# Design review: a minibinder against CoA pyrophosphatase

The target is a CoA pyrophosphatase from Alphaproteobacteria. The binding site combines strands, which present several aromatic side chains, with neighboring loops. The binder is a helical protein of 75 residues.

Target sequence: MYDWIKTAVAPMSAGRKGFRSDFDLNPSVRGKTVKPFQGRKAAVLVPIIHRDEGYSILLTQRTDDLPTHAGQVSFPGGKIDPVDRSAQDAALREAWEEIGLQSDYVDIIGTLDTYETSTGFEVSPFVGVVQEGFLLNPDPSEVAEVFELPFDVFLNPENHQIHSREYQGIERFFYVIPFKDFYIWGATAAMLVNFYEMLMAAPVQKKA

Starting binder: SIERRFVDQIFRLHRRGVDEYGFGVQQAQAYVAYLGKSARAREILDEYRDDIEEMLRSPNPDYREVARHLAELAR

This is the structural model for those sequences.
Amino acid sequence: MYDWIKTAVAPMSAGRKGFRSDFDLNPSVRGKTVKPFQGRKAAVLVPIIHRDEGYSILLTQRTDDLPTHAGQVSFPGGKIDPVDRSAQDAALREAWEEIGLQSDYVDIIGTLDTYETSTGFEVSPFVGVVQEGFLLNPDPSEVAEVFELPFDVFLNPENHQIHSREYQGIERFFYVIPFKDFYIWGATAAMLVNFYEMLMAAPVQKKA
Amino acid sequence: SIERRFVDQIFRLHRRGVDEYGFGVQQAQAYVAYLGKSARAREILDEYRDDIEEMLRSPNPDYREVARHLAELAR
């Protein structure tokens, strides 16, 4: 499992497309959204945990009172600040700030493809394996809950649902991954689907 | 319930006003899509009729569209 993940997220991995976006499901609306600026940059951590039961991904449900993304399920992460030395450092800083995950417990093993949101953000997803013995300290002003998504949930393509809503006469599509009482949708769900696709394309992928 | 939390959040997003990047409208749309698939949505939305009527008159046309869909689900 570990070697398969590491191969899939390596810089030369076979599954890379270079860029993924909200427009992958909505090619007809590319260039029609109102976004005054391009190149707004964010970074997220994809924190992988090895349990006796298998691998999982650590996700957050944000509190309902936030200015952005209130109540949403997301990876730990946020905007890249001017003081960050890199996008990777931004992802690690945000994980520390939001859930108290210390960077010395996180072994960054690669990246997912960069993800462009229809709101004009470029999201850099960093894949990190979390060492045993880590502690969490979620900030209750930002995070309502931290939970673990088992790998077998997002590795099952039957869980890659495509939902839609009509908006201004155009049907808009987005991914949903159902899991317990959590609503994993939009960019977070799409990055999980992208991770699945990168894993399936890796040359050391497990047998069926 | 998750449906009540989503309905509350739709109206909170609307009352917040300025939505610099369109995140609030997209989130409201995703919650309407969830509610359209939930058997419990009609019962819960019945409690929000006054809020729906207020949002139908919103100066923001995107939230007027959200309100129209909530009204349809509440029927």

Every structure and binding effect described here comes from computation, not experiment. Each candidate makes one change to the incumbent, the best design so far.

## The aromatic strands and their edges

Candidate 1 makes p.Ile2Leu in helix 1, where the binder's Ile2 only grazes target Asp181. With this change in place, the binder is predicted to outperform the starting design, and it becomes the incumbent. Leu2 touches Asp181 just as lightly, while binder Arg5 gains a hydrogen bond to the backbone of target Gly71. Leucine may suit the helix better than β-branched isoleucine; its own contacts do not explain the gain.

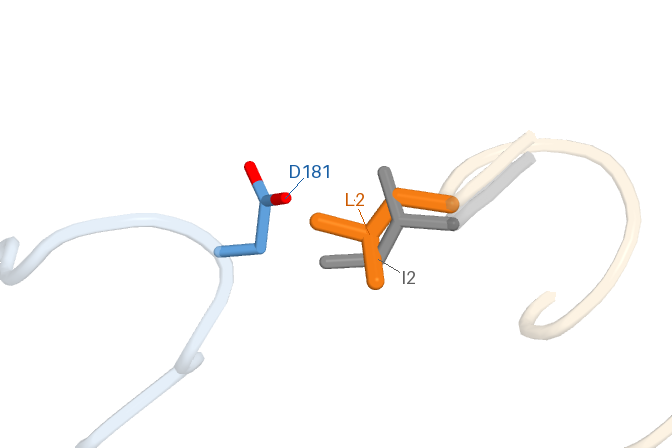
Close-up of p.Ile2Leu beside target Asp181, with the old side chain gray, the new one orange and the target blue. Here and below, any dashes link polar atoms that lie close in one sampled model; only those that persist from model to model count as bonds in the text.

Candidate 2 makes p.Tyr34Arg in helix 2, replacing a ring that rests against target Tyr183. As long as this change is included, the binder is expected to fall far behind the incumbent. No reliable pose emerges, but a flexible, charged side chain is plausibly a poor substitute in an aromatic pairing. Tyr34 stays.

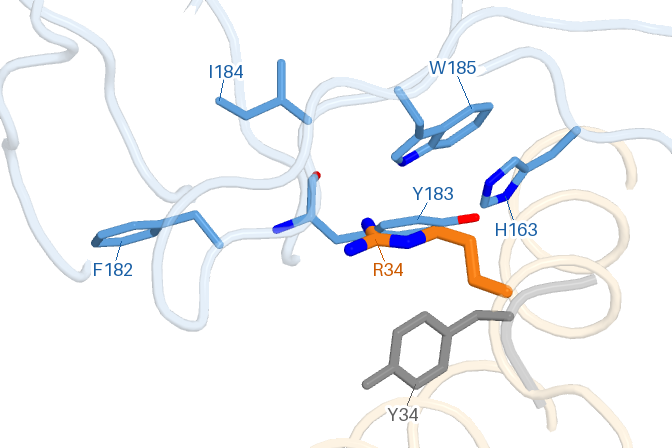
The p.Tyr34Arg variant laid onto the earlier pose, with target His163, Phe182, Tyr183, Ile184 and Trp185.

Candidate 3 makes p.Lys37Arg further along helix 2, where the lysine lies against target His163. Here the binder roughly matches the incumbent in predicted binding, so the change is not kept. Arg37 retains the packing and adds a hydrogen bond to His163, while binder Arg5 loses its bond to target Gly71. The gain and loss may offset each other.

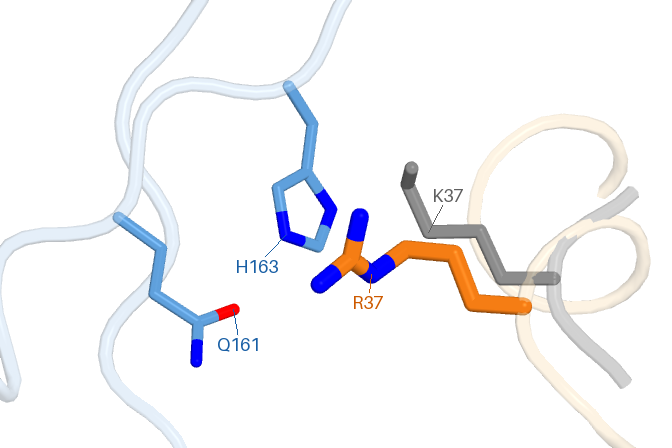
Close-up of p.Lys37Arg with target Gln161 and His163.

Candidate 4 makes p.Gln26Leu in helix 2, removing an amide that hydrogen-bonds to target Ser118. With leucine in place, modelled binding is about level with the incumbent's, and Gln26 stays. Leu26 leans on target Tyr167 instead, apparently trading a polar contact for a nonpolar one of similar worth.

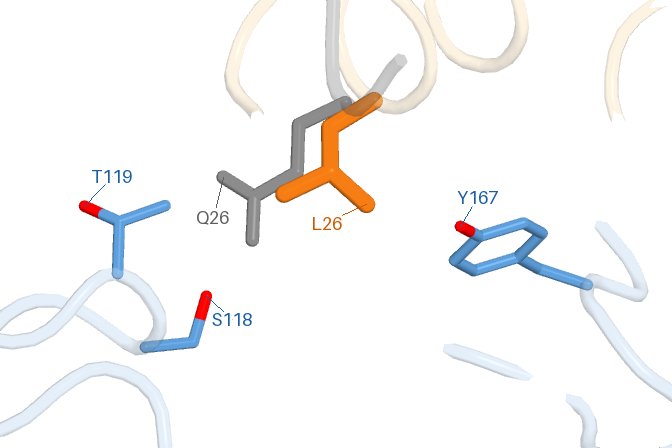
Close-up of p.Gln26Leu with target Ser118, Thr119 and Tyr167.

Candidate 5 makes p.Asp62Leu in helix 4, where the aspartate touches target Tyr167 and hydrogen-bonds to it. As long as it carries this leucine, the binder is predicted to underperform the incumbent, so Asp62 stays. The pose is too uncertain to assign new contacts. Leucine's side chain cannot form the hydrogen bond, which may account for the decline.

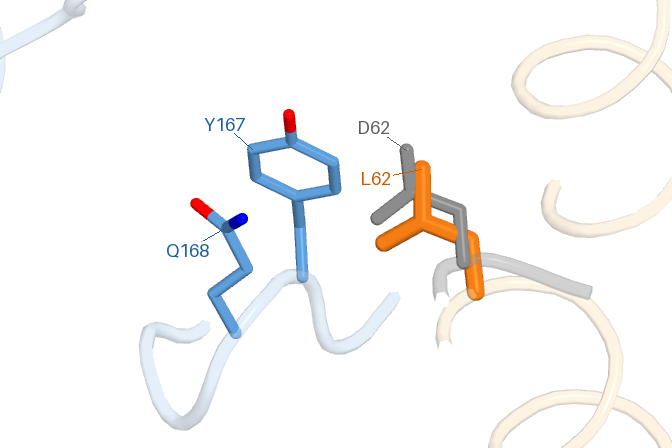
Close-up of p.Asp62Leu with target Tyr167 and Gln168.

Candidate 6, p.Tyr34Leu, returns to the binder tyrosine that meets target Tyr183. The result is a binder whose computed binding is far worse than the incumbent's, and the change is dropped. Again there is no dependable pose. Since an uncharged replacement also fares badly, the likelier problem is loss of tyrosine's broad, flat ring.

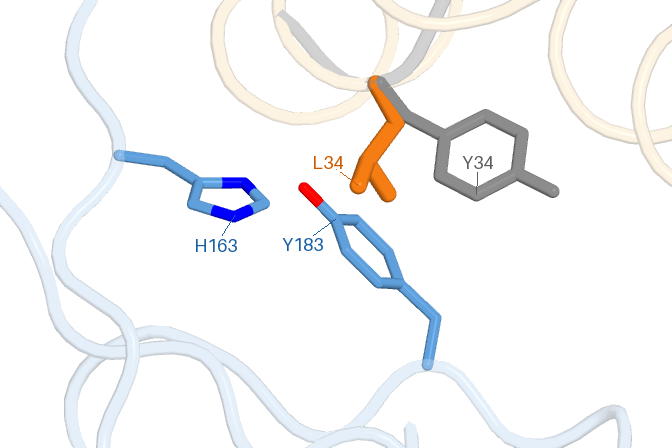
The p.Tyr34Leu variant laid onto the earlier pose, with target His163 and Tyr183.

## The target's Pro67 loop and Arg165 strand

Candidate 7 makes p.Arg16Asp in helix 1, where the arginine hydrogen-bonds to the backbone of target Leu66 and lies along Pro67. With the charge reversed, the binder is predicted to roughly match the incumbent, which keeps Arg16. Asp16 makes no lasting target contact, and binder Arg5 loses its bond to target Gly71. The arginine's contacts therefore seem to contribute little.

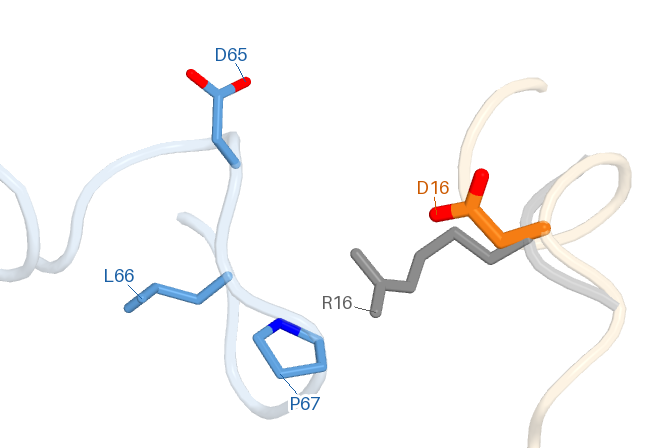
Close-up of p.Arg16Asp with target Asp65, Leu66 and Pro67.

Candidate 8 makes p.Val32Trp in helix 2, where the valine sits against target Arg165. As long as tryptophan is there, the binder is expected to trail the incumbent by a wide margin, so Val32 stays. The binder cannot be placed with confidence. The large indole may simply not fit where valine does.

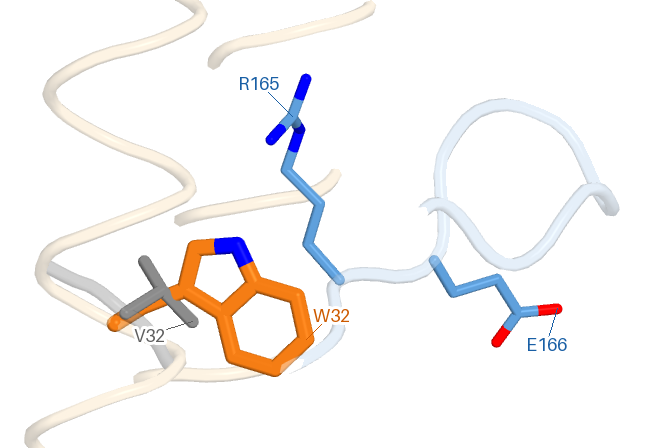
Close-up of p.Val32Trp with target Arg165 and Glu166.

## Around target Tyr183, Tyr167 and His163

Candidate 9 makes p.Phe6Leu in helix 1, where the phenylalanine presses on target Tyr183. With this change in place, the binder outperforms the incumbent in predicted binding and replaces it. Leu6 still meets Tyr183, and binder Leu2 now settles against target Asp181 and Tyr183. Binder Arg5 hydrogen-bonds to the Asp181 backbone, giving up its salt bridge to target Asp64 and its bond to Gly71, and binder Tyr21 leaves target Arg40. The smaller side chain may let the start of helix 1 sit closer to the target.

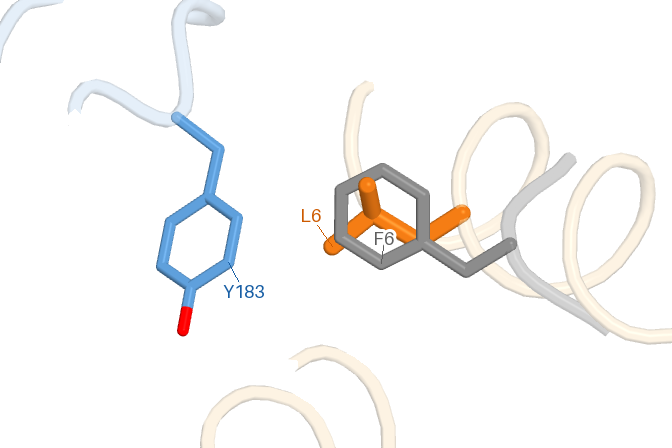
Close-up of p.Phe6Leu with target Tyr183.

Candidate 10 makes p.Val25Arg in helix 2, where the valine contacts target Tyr167. As long as this change is included, predicted binding falls far below the incumbent's, so Val25 stays. Arg25 finds no stable partner, and binder Phe23 loses target Pro36. New contacts from binder Leu2 to target Asp181 and Phe182, and from binder Arg5 to target Gln61, evidently do not compensate. Tyr167 probably favors a compact, nonpolar neighbor here.

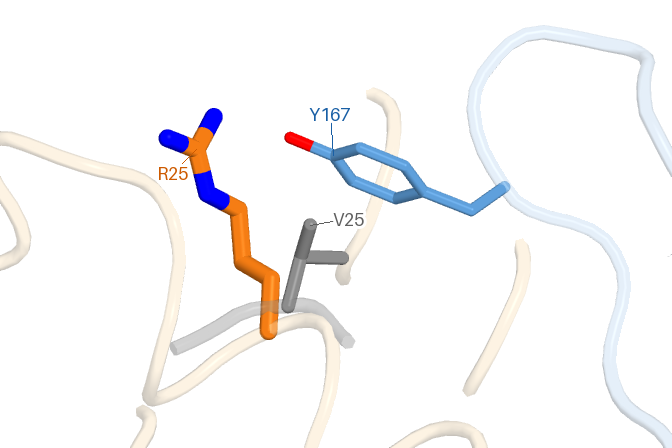
Close-up of p.Val25Arg with target Tyr167.

Candidate 11, p.Tyr34Ile, again replaces the binder ring beside target Tyr183, now with Leu6 present. This binder underperforms the incumbent in modelled binding and is set aside. Ile34 reaches target Phe174, Val176, Tyr183 and Trp185, but Tyr183 loses its hydrogen bond with the binder's Ala30 backbone and its packing with binder Tyr31. Helix 1 contacts shift too. Tyrosine may support the surrounding arrangement in a way that isoleucine, despite its wider contacts, cannot.

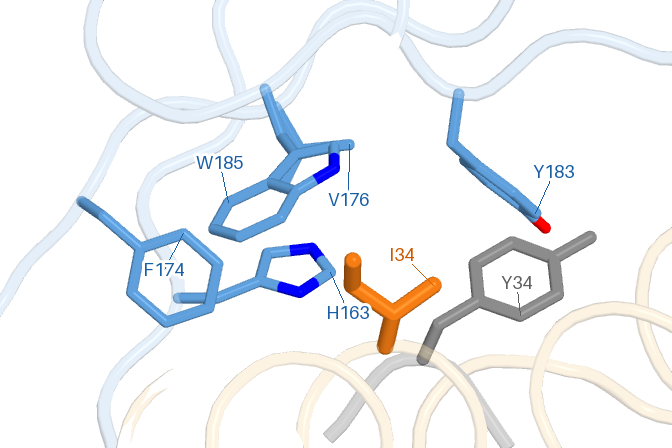
Close-up of p.Tyr34Ile with target His163, Phe174, Val176, Tyr183 and Trp185.

Candidate 12 makes p.Gln29His in helix 2, where the glutamine lies against target Arg165 and hydrogen-bonds to the Glu166 backbone. With histidine in place, the binder is computed to bind about as well as the incumbent, and Gln29 stays. His29 contacts target Tyr167 instead, while binder Gln26 loses its hold on Arg165. The new ring contact may make up for those losses.

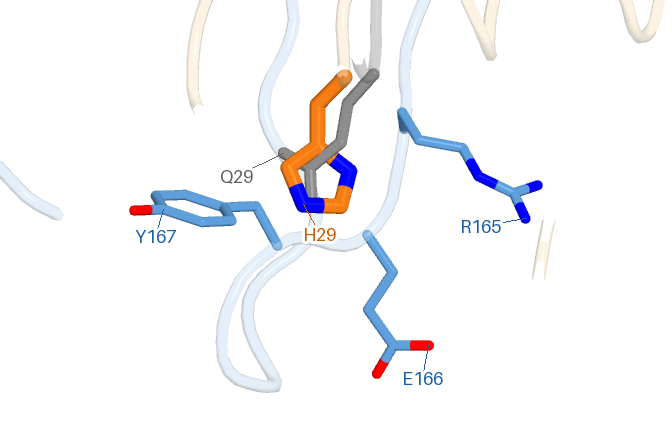
Close-up of p.Gln29His with target Arg165, Glu166 and Tyr167.

Candidate 13 repeats p.Lys37Arg on the Leu6 incumbent, whose lysine still rests on target His163. Here the binder is predicted to outbind the incumbent, and the change is carried forward. Arg37 keeps the His163 packing. Binder Leu2 gains contact with target Phe182, binder Gln29 adds a hydrogen bond to target Arg165, and binder Arg16 slips off target Pro67. Only Leu6 distinguishes this design from candidate 3, so the benefit seems to depend on that background, perhaps through a small shift in seating.

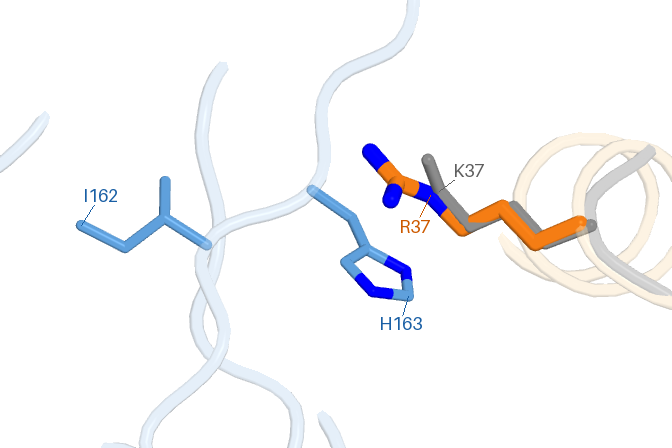
Close-up of p.Lys37Arg with target Ile162 and His163.

## The target loop from Asp64 to Gly71

Candidate 14 makes p.Arg16Tyr, replacing the helix 1 arginine that hydrogen-bonds to the backbone of target Leu66. With tyrosine in place, predicted binding is far worse than the incumbent's, so Arg16 stays. Tyr16 has no persistent partner. Binder Val18 and Phe23 pick up target Pro67 and His69, respectively, while binder Tyr21 loses target Val34 and Pro36. Because aspartate gives up the arginine's contacts without clear cost, albeit on an earlier incumbent, the penalty more likely reflects rearrangement around the bulky ring.

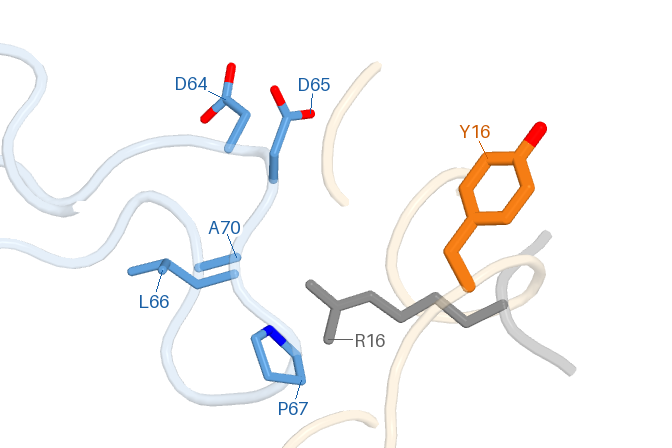
Close-up of p.Arg16Tyr with target Asp64, Asp65, Leu66, Pro67 and Ala70.

Candidate 15 makes p.Gln9Trp in helix 1, where the glutamine touches target Asp64 and hydrogen-bonds to the backbones of Asp64 and Ala70. As long as this change is included, the binder is expected to lag far behind the incumbent, so Gln9 stays. Trp9 lies against target Asp64, Ala70 and Gly71 without those bonds. Binder Tyr21 also loses target Val34, and binder Gln29 its bond to target Arg165. Packing seems a poor substitute for an amide matched to the loop's backbone.

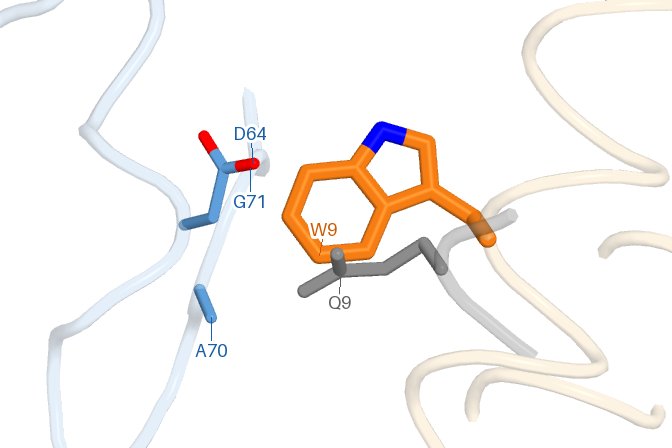
Close-up of p.Gln9Trp with target Asp64, Ala70 and Gly71.

## The interface as a whole

The best design is candidate 13, which carries p.Ile2Leu, p.Phe6Leu and p.Lys37Arg. Its predicted binding is far better than the starting design's, and its interface is modelled with confidence.

Final binder: SLERRLVDQIFRLHRRGVDEYGFGVQQAQAYVAYLGRSARAREILDEYRDDIEEMLRSPNPDYREVARHLAELAR

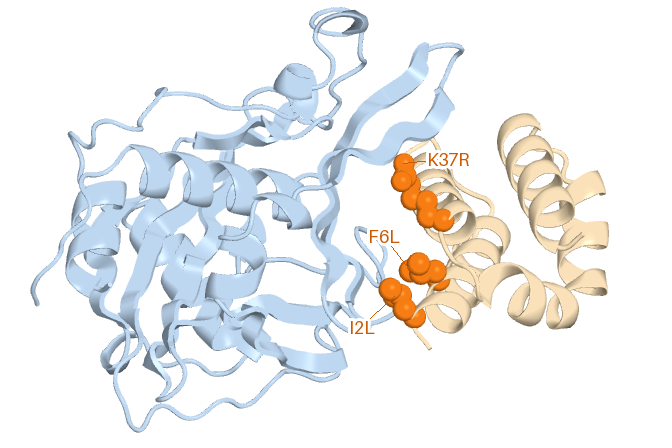
The final complex, with the target pale blue, the binder pale orange and side chains that differ from the start as orange spheres.

The predictions favor a binder that fits closely around target Tyr183, using leucines at positions 2 and 6 alongside Ala30, Tyr31 and Tyr34. With Leu6 present, they prefer arginine at 37 against target His163. They also favor compact, nonpolar side chains at 25 and 32, facing target Tyr167 and Arg165, and a hydrogen-bonding glutamine at 9 for the target's Asp64 loop. Binder Gln27 bonds to target Ala70 and Gln72, but its importance is untested.

Binder positions 26 and 29 tolerate leucine and histidine, respectively, and 16 tolerates aspartate. The predictions argue against bulky aromatics at 9, 16 and 32, arginine at 25, and arginine or aliphatic replacements for Tyr34. They also prefer aspartate to leucine at 62, although that position lies outside the final modelled interface.